Researcher: The target is a nucleotide-binding universal stress protein, UspA family, from Actinacidiphila alni.

Target sequence: MSEDSTAGPIVVGISGSRSSQAALRWAAELASAARVPLIVVHAWQPSGALRAPYAPAAGVPTEEDDLRAARLVLDTALRTAGTADLHIEVRPVLVRGRPVPTLLRYAPAAELLALGRRTVPDDGDPRLGPVARDCLTKAGCPVVTVPAAVVRIPPAPTPPKRRPVVAGR

Starting minibinder: MTGKETFNMIREAKRLGALTVQIDYFGGDPYLIVYYLPESVDPDDGLPIPIAEDAEPSYEELLEEMREWILERRQ

The two are predicted to dock like this:
Amino acid sequence: MSEDSTAGPIVVGISGSRSSQAALRWAAELASAARVPLIVVHAWQPSGALRAPYAPAAGVPTEEDDLRAARLVLDTALRTAGTADLHIEVRPVLVRGRPVPTLLRYAPAAELLALGRRTVPDDGDPRLGPVARDCLTKAGCPVVTVPAAVVRIPPAPTPPKRRPVVAGR
Amino acid sequence: MTGKETFNMIREAKRLGALTVQIDYFGGDPYLIVYYLPESVDPDDGLPIPIAEDAEPSYEELLEEMREWILERRQ
Repeated sequence: MSEDSTAGPIVVGISGSRSSQAALRWAAELASAARVPLIVVHAWQPSGALRAPYAPAAGVPTEEDDLRAARLVLDTALRTAGTADLHIEVRPVLVRGRPVPTLLRYAPAAELLALGRRTVPDDGDPRLGPVARDCLTKAGCPVVTVPAAVVRIPPAPTPPKRRPVVAGR
Repeated sequence: MTGKETFNMIREAKRLGALTVQIDYFGGDPYLIVYYLPESVDPDDGLPIPIAEDAEPSYEELLEEMREWILERRQ
């Protein structure tokens, strides 16, 4: 391949979870090292979308409340990851919509898509959430899943079973 | 391995057909799993099958396995 190809951005999806924050930190470090832009996407949906028509709306956040909360999630993630100190373009994106269609809008130009993944160990079966599974099959770019950081523990004698065998079943 | 080298390896793996990369932890050290589609999908559950075996890997060992996989498939 040509060595002069301009690399596209790294895209990261955030949700406010610990693992999405770890994904953001990882993606920011990688984007800085590679000197590519970082696009930070948070998709949000109104809380009242499925409210029954005759049920009282009391206690249900308004759409303005949901937007404000979503902006706070995005702003907090960016601040906590220290993105203001990066020497690359960081583009925050707040979108009303479902996570997968939103992320797929940015994936065609992306070099990779980073997402958080639950860190609770499972016996030999690393869990892909529904967003990661759909993005993996549809994105057309590499999808990187990042667990939340684990508190450092002395080495265990037995390896985890989170990596299936390479060859078939 | 530097961050730039990791980025370039992910790009090369994508060019050779790899469609996902997974970071996980073993003993506090991160490691990297690279998946393929479509030949890397388990027909029973539809999940990607990683190219690296579970053998007490470090992040660097998994990146080396990914490098070897890339070299074997390079035309």

Modeller: The structures and outcomes here are a model's predictions, plausible but not verified by measurement.

Researcher: Do the binder mutations K4L and V21F weaken or strengthen the association?

Modeller: They are predicted to strengthen it. In the first helix, K4 only grazes target A33, whereas leucine rests against target A34. On the first strand, F21 keeps valine's backbone hydrogen bonds to target V143 and T145 and its contact with V144, and also reaches P142. Either added nonpolar contact could help. This variant becomes the parent, the design that further mutations build on.

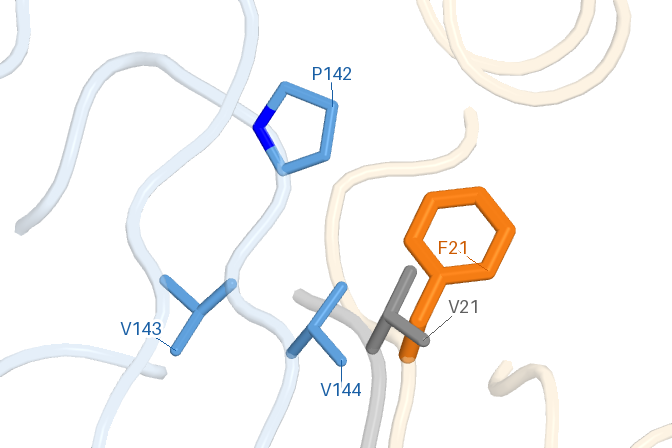
V21F beside target P142, V143 and V144, with the old side chain gray, the new orange and the target blue. Dashes in these pictures mark polar contacts in a single prediction; the text goes by what most predictions agree on, which may be fewer bonds.

Researcher: With F21V and F26I, does the binder hold more tightly than the parent?

Modeller: No, about as tightly in the prediction, so the parent stays. Valine gives up target P142, and position 26, at the strand's end, loses a faint touch with P157. The binder shifts, and its Y59 loses a hydrogen bond to target W26. The tie suggests the ring at 21 is dispensable.

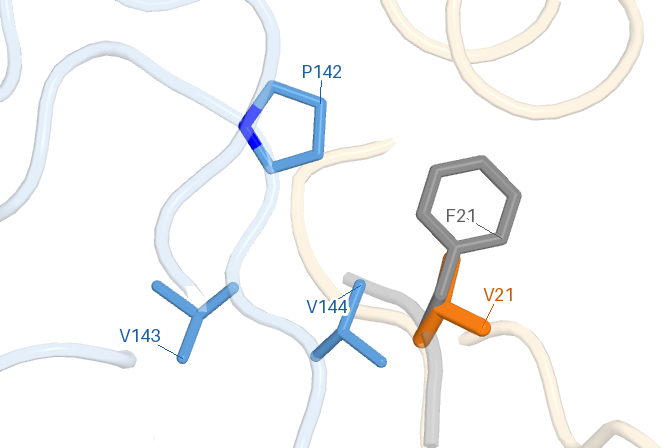
F21V beside target P142, V143 and V144.

Researcher: Can T6S with R11K out-bind the parent?

Modeller: No, it is predicted to fall far short, with no reliable placement. In the parent's first helix, T6 meets target L30, while R11 lies against target A7 and forms a salt bridge with E111. Serine lacks a methyl group and lysine has a smaller charged tip, but their effects can't be separated.

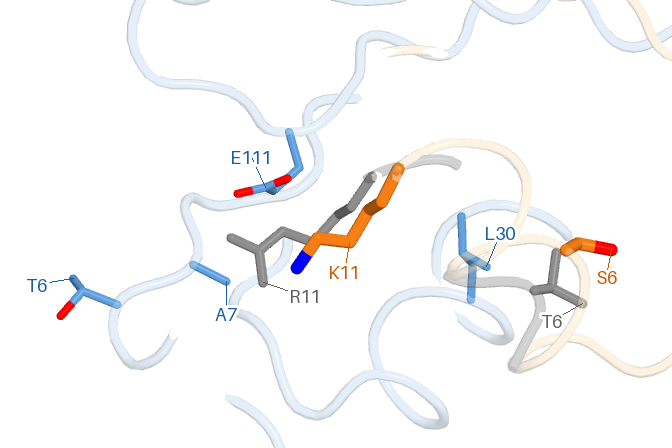
T6S and R11K near the target's T6, A7, L30 and E111.

Researcher: What do Y31A and D54L do to the association?

Modeller: Its computed strength hardly changes, and neither is kept. Position 31, on the second strand, has no lasting target contact either way, and loop residue L54 only brushes target V165. As the binder shifts, its I23 gains target T145 and its I10 loses target W26.

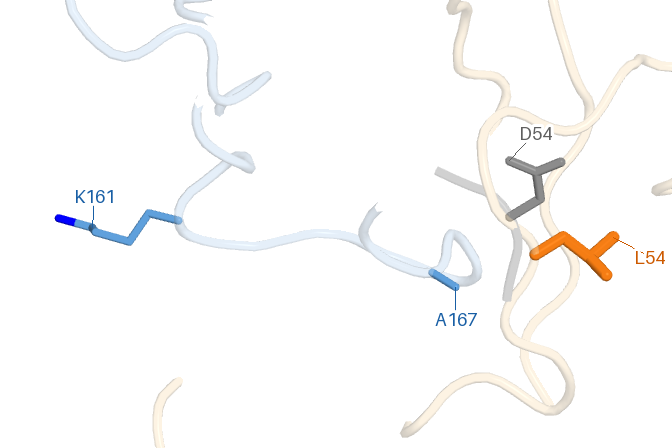
D54L near target K161 and A167.

Researcher: Does F7W with Y25M bind more tightly?

Modeller: No, less tightly by prediction, and its position is uncertain. The parent's F7, on the first helix, nestles among target I10, L30, A34, V36 and E111, while strand residue Y25 lies against target P147. Tryptophan may crowd that mostly nonpolar pocket, or methionine may replace the flat ring poorly.

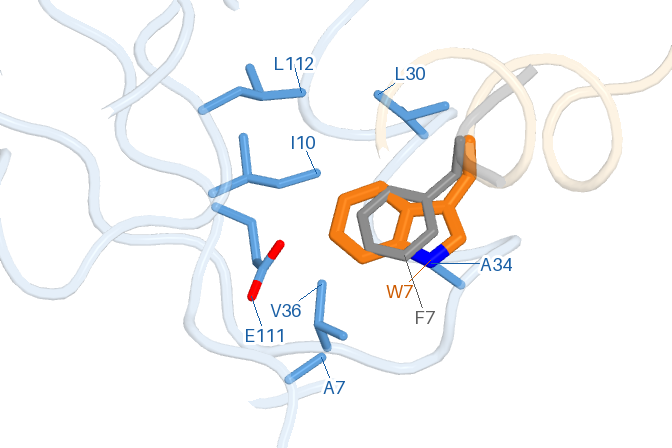
F7W among target A7, I10, L30, A34, V36, E111 and L112.

Researcher: Can R11K with F21I beat the parent?

Modeller: No, its modelled binding falls short. Lysine keeps the salt bridge to target E111 but loses A7, and isoleucine loses P142. The binder moves: its Y25 gains target A149, and its L19 gains target L136 but drops a backbone hydrogen bond to V143. Since valine is tolerated at 21, lysine or that lost bond may matter more than the missing ring.

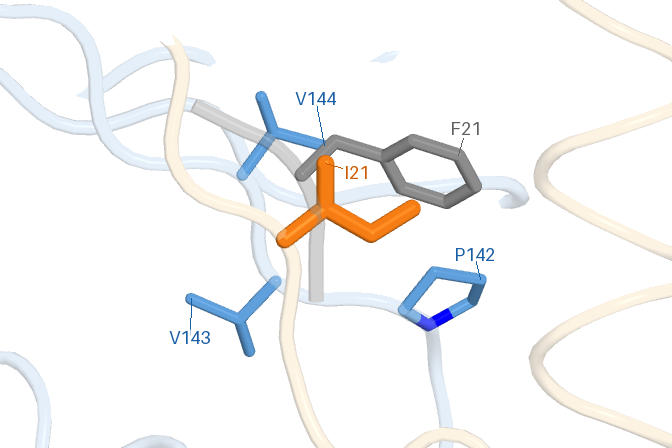
F21I beside target P142, V143 and V144.

Researcher: Do L4Q and I10M weaken or strengthen the association?

Modeller: They are expected to weaken it, and no dependable arrangement emerges. In the parent's first helix, L4 covers target A34, and I10 fits against target W26, L112 and P142. Polar glutamine and flexible methionine may each suit these greasy surfaces less well.

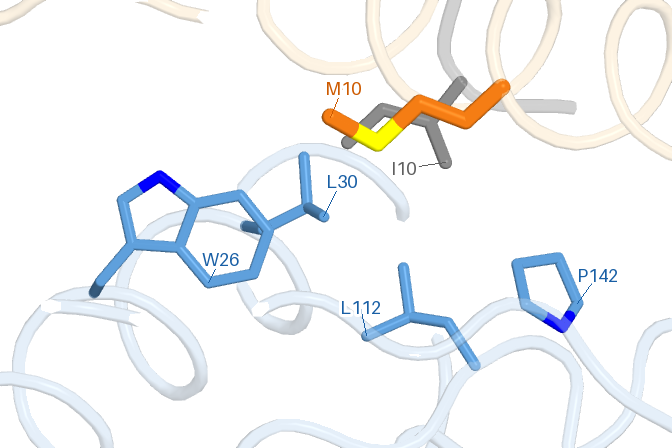
I10M near target W26, L30, L112 and P142.

Researcher: Is binding tighter with L19F and F21W?

Modeller: No, it is predicted to be looser, with the docking unresolved. Loop residue L19 and strand residue F21 both hydrogen-bond to target V143 through the parent's backbone. Larger rings could obstruct that close approach, though this is an inference.

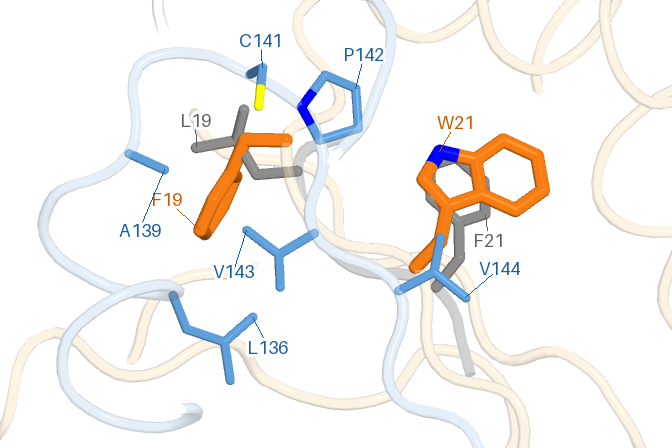
L19F and F21W near target L136, A139, C141, P142, V143 and V144.

Researcher: Can L4E with F7A out-bind the parent?

Modeller: No, it falls far short in the model and finds no convincing position. Glutamate puts a charge where leucine meets target A34, and alanine removes the ring lying between target I10, L30 and V36. Both plausibly undermine the helix's hydrophobic grip.

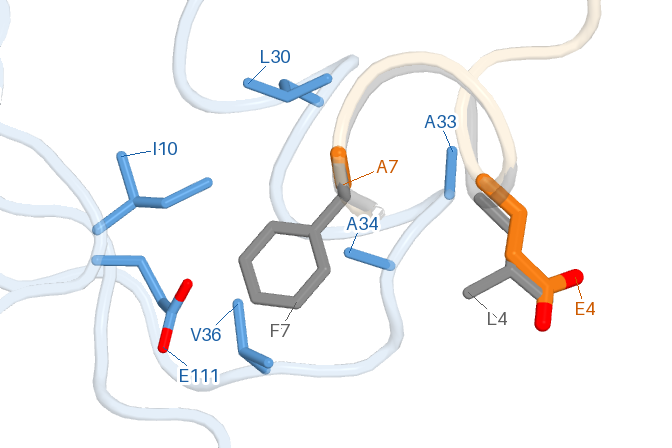
L4E and F7A near target I10, L30, A33, A34, V36 and E111.

Researcher: Which way do I23L and G28A move the association?

Modeller: Neither way appreciably, as predicted, so the parent stays. On the strand, leucine retains target W26 and V146 and the backbone bond to T145, but loses V144. Loop position 28 loses a marginal touch with target V150, and the shifted binder's Y59 releases target W26. Position 23 seems to accept another branched hydrophobe.

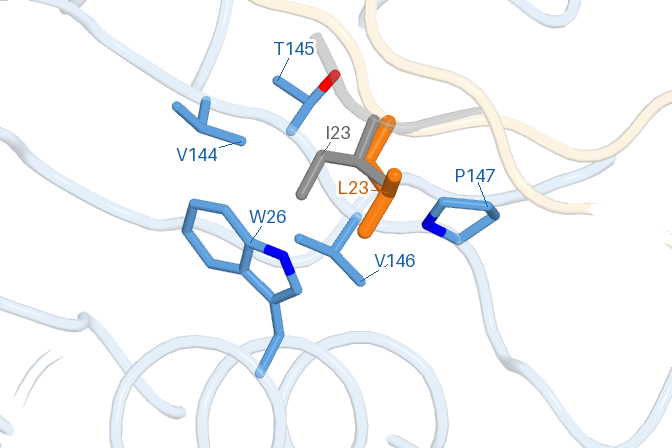
I23L among target W26, V144, T145, V146 and P147.

Researcher: Does R11F with Y59L bind more tightly?

Modeller: No, far less tightly by prediction, without a trustworthy placement. Phenylalanine cannot replace arginine's salt bridge to target E111, and leucine, on the second helix, cannot hydrogen-bond to target W26. That bond also disappears in variants that tie, which casts suspicion on position 11 without proving it responsible.

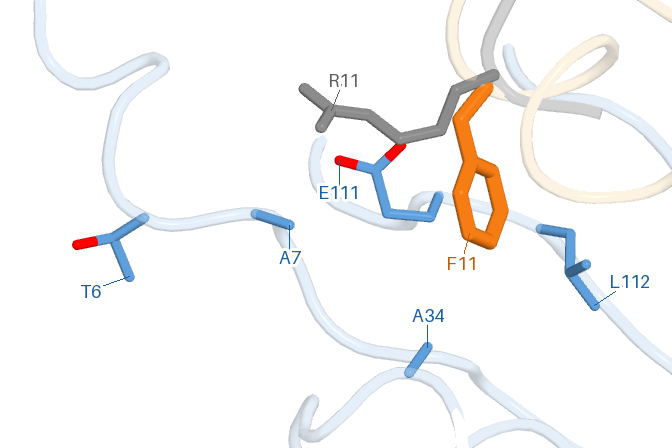
R11F near target T6, A7, A34, E111 and L112.

Researcher: Can L32Y with D54F outdo the parent?

Modeller: No, the prediction is roughly a tie, and neither is kept. Position 32, on the second strand, loses slight contact with target V144, while F54 only skims target R162. The binder shifts and its Y59 again loses target W26. Neither new ring finds much to hold.

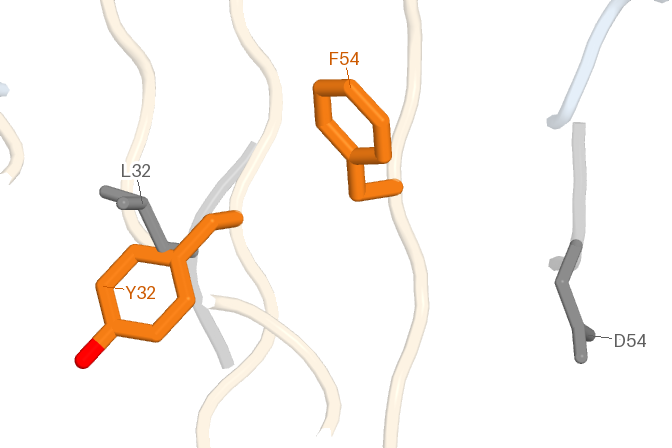
L32Y and D54F, with the old binder laid onto the new pose and no target residue close enough to draw.

Researcher: Do L19N and W69F weaken or strengthen the association?

Modeller: They are predicted to strengthen it greatly, making this the new parent. Asparagine keeps leucine's backbone bond to target V143, and position 69, on the second helix, has no lasting target contact before or after. The binder repositions, and its E65 gains a salt bridge with target R162. Meanwhile binder I10 and Y59 lose target W26, and R11 loses target A7. The mutated residues' own contacts don't explain the gain, so the effect may be indirect.

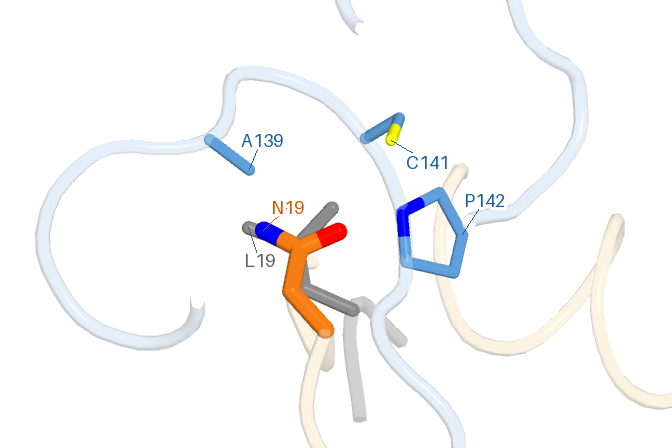
L19N near target A139, C141 and P142.

Researcher: Does R11Q with I23V bind more tightly than this parent?

Modeller: No, just about as tightly in the model, so neither carries forward. Glutamine trades the salt bridge for a hydrogen bond to target E111's backbone. Valine loses target V144 but keeps W26, V146, P147 and the backbone bonds to R117 and T145. Binder F7 also loses target V36. A charge at 11 appears optional here.

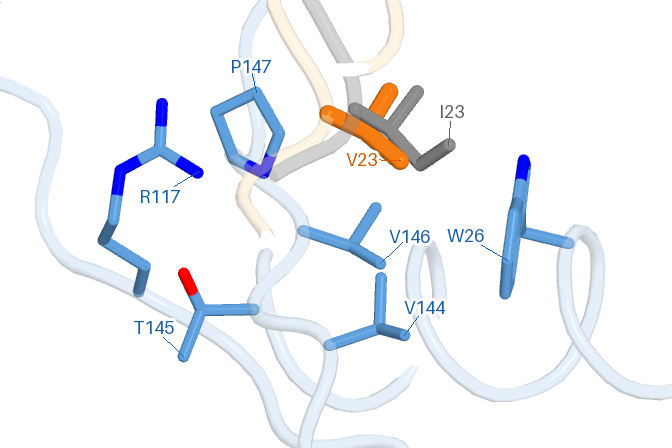
I23V among target W26, R117, V144, T145, V146 and P147.

Researcher: Can F26H with D29K out-bind the parent?

Modeller: No, they are predicted to tie, and the parent remains. Histidine rests on target P160 instead of P159, plausibly an equivalent meeting of ring and proline. Position 29, on the second strand, stays without persistent target contact despite its reversed charge.

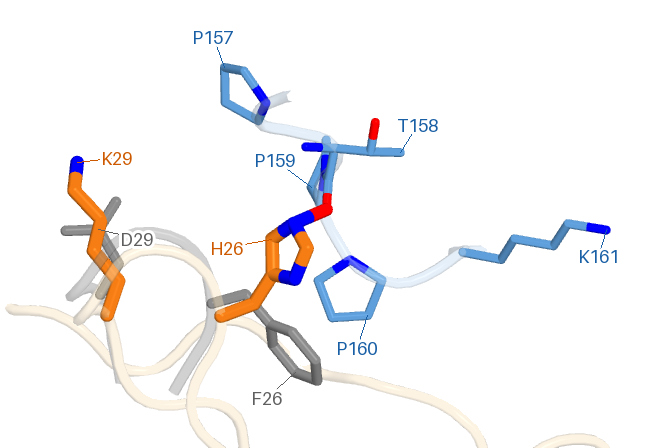
F26H and D29K near target P157, T158, P159, P160 and K161.

Researcher: Do K14L and E65K weaken or strengthen the association?

Modeller: They weaken it sharply in the prediction, leaving the placement in doubt. The parent's K14, on the first helix, lies against target P142, and its E65 pairs with target R162. Lysine at 65 could turn attraction into repulsion, although leucine at 14 may contribute too.

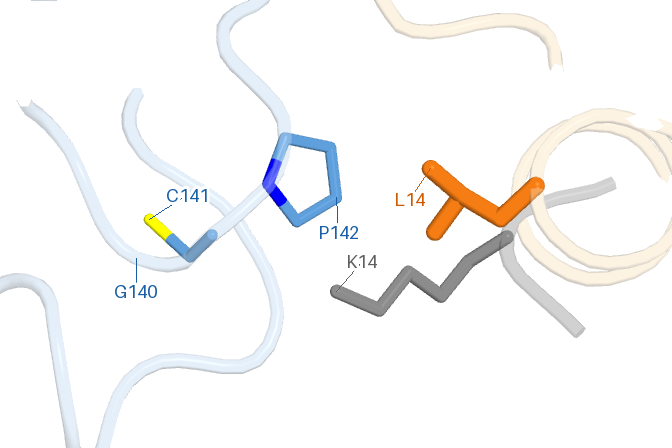
K14L near target G140, C141 and P142.

Researcher: Which design is best overall?

Modeller: The one carrying K4L, V21F, L19N and W69F, with a confidently modelled interface and far better predicted binding than the start.

Final sequence: MTGLETFNMIREAKRLGANTFQIDYFGGDPYLIVYYLPESVDPDDGLPIPIAEDAEPSYEELLEEMREFILERRQ

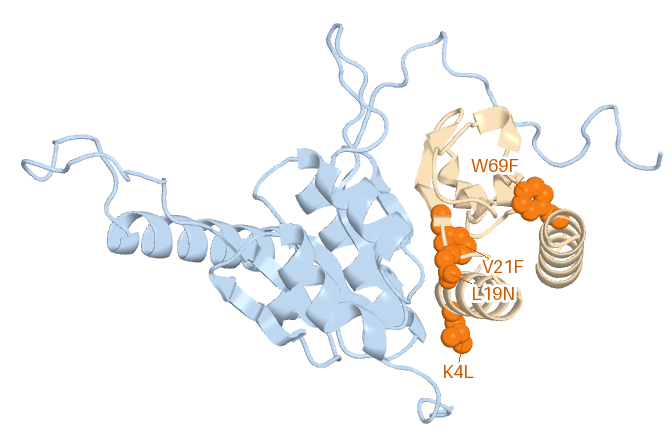
The final complex, with the target pale blue, the binder pale orange and side chains differing from the start as orange spheres.

Researcher: What does this target want from a binder?

Modeller: The predictions favor a helix and strand covering its nonpolar surface. On the helix, they favor leucine at 4 against target A34, threonine at 6 against L30, phenylalanine at 7 in the neighboring pocket, and isoleucine at 10 against L112 and P142. Arginine or glutamine at 11 can engage target E111.

Binder positions 19, 21 and 23 supply backbone bonds to target V143 and T145. Phenylalanine or valine suits 21, a branched hydrophobe suits 23, and N19 is favored together with F69. Binder Y25 and F26 meet target prolines, while acidic D24 pairs with target R117 and R152, and E65 with R162.

Because mutations come in pairs, the cautions are tentative. The predictions disfavor shrinking or enlarging binder F7, polar residues at 4, lysine or phenylalanine at 11, bulkier rings at 19 and 21 together, and a positive charge at 65 facing target R162.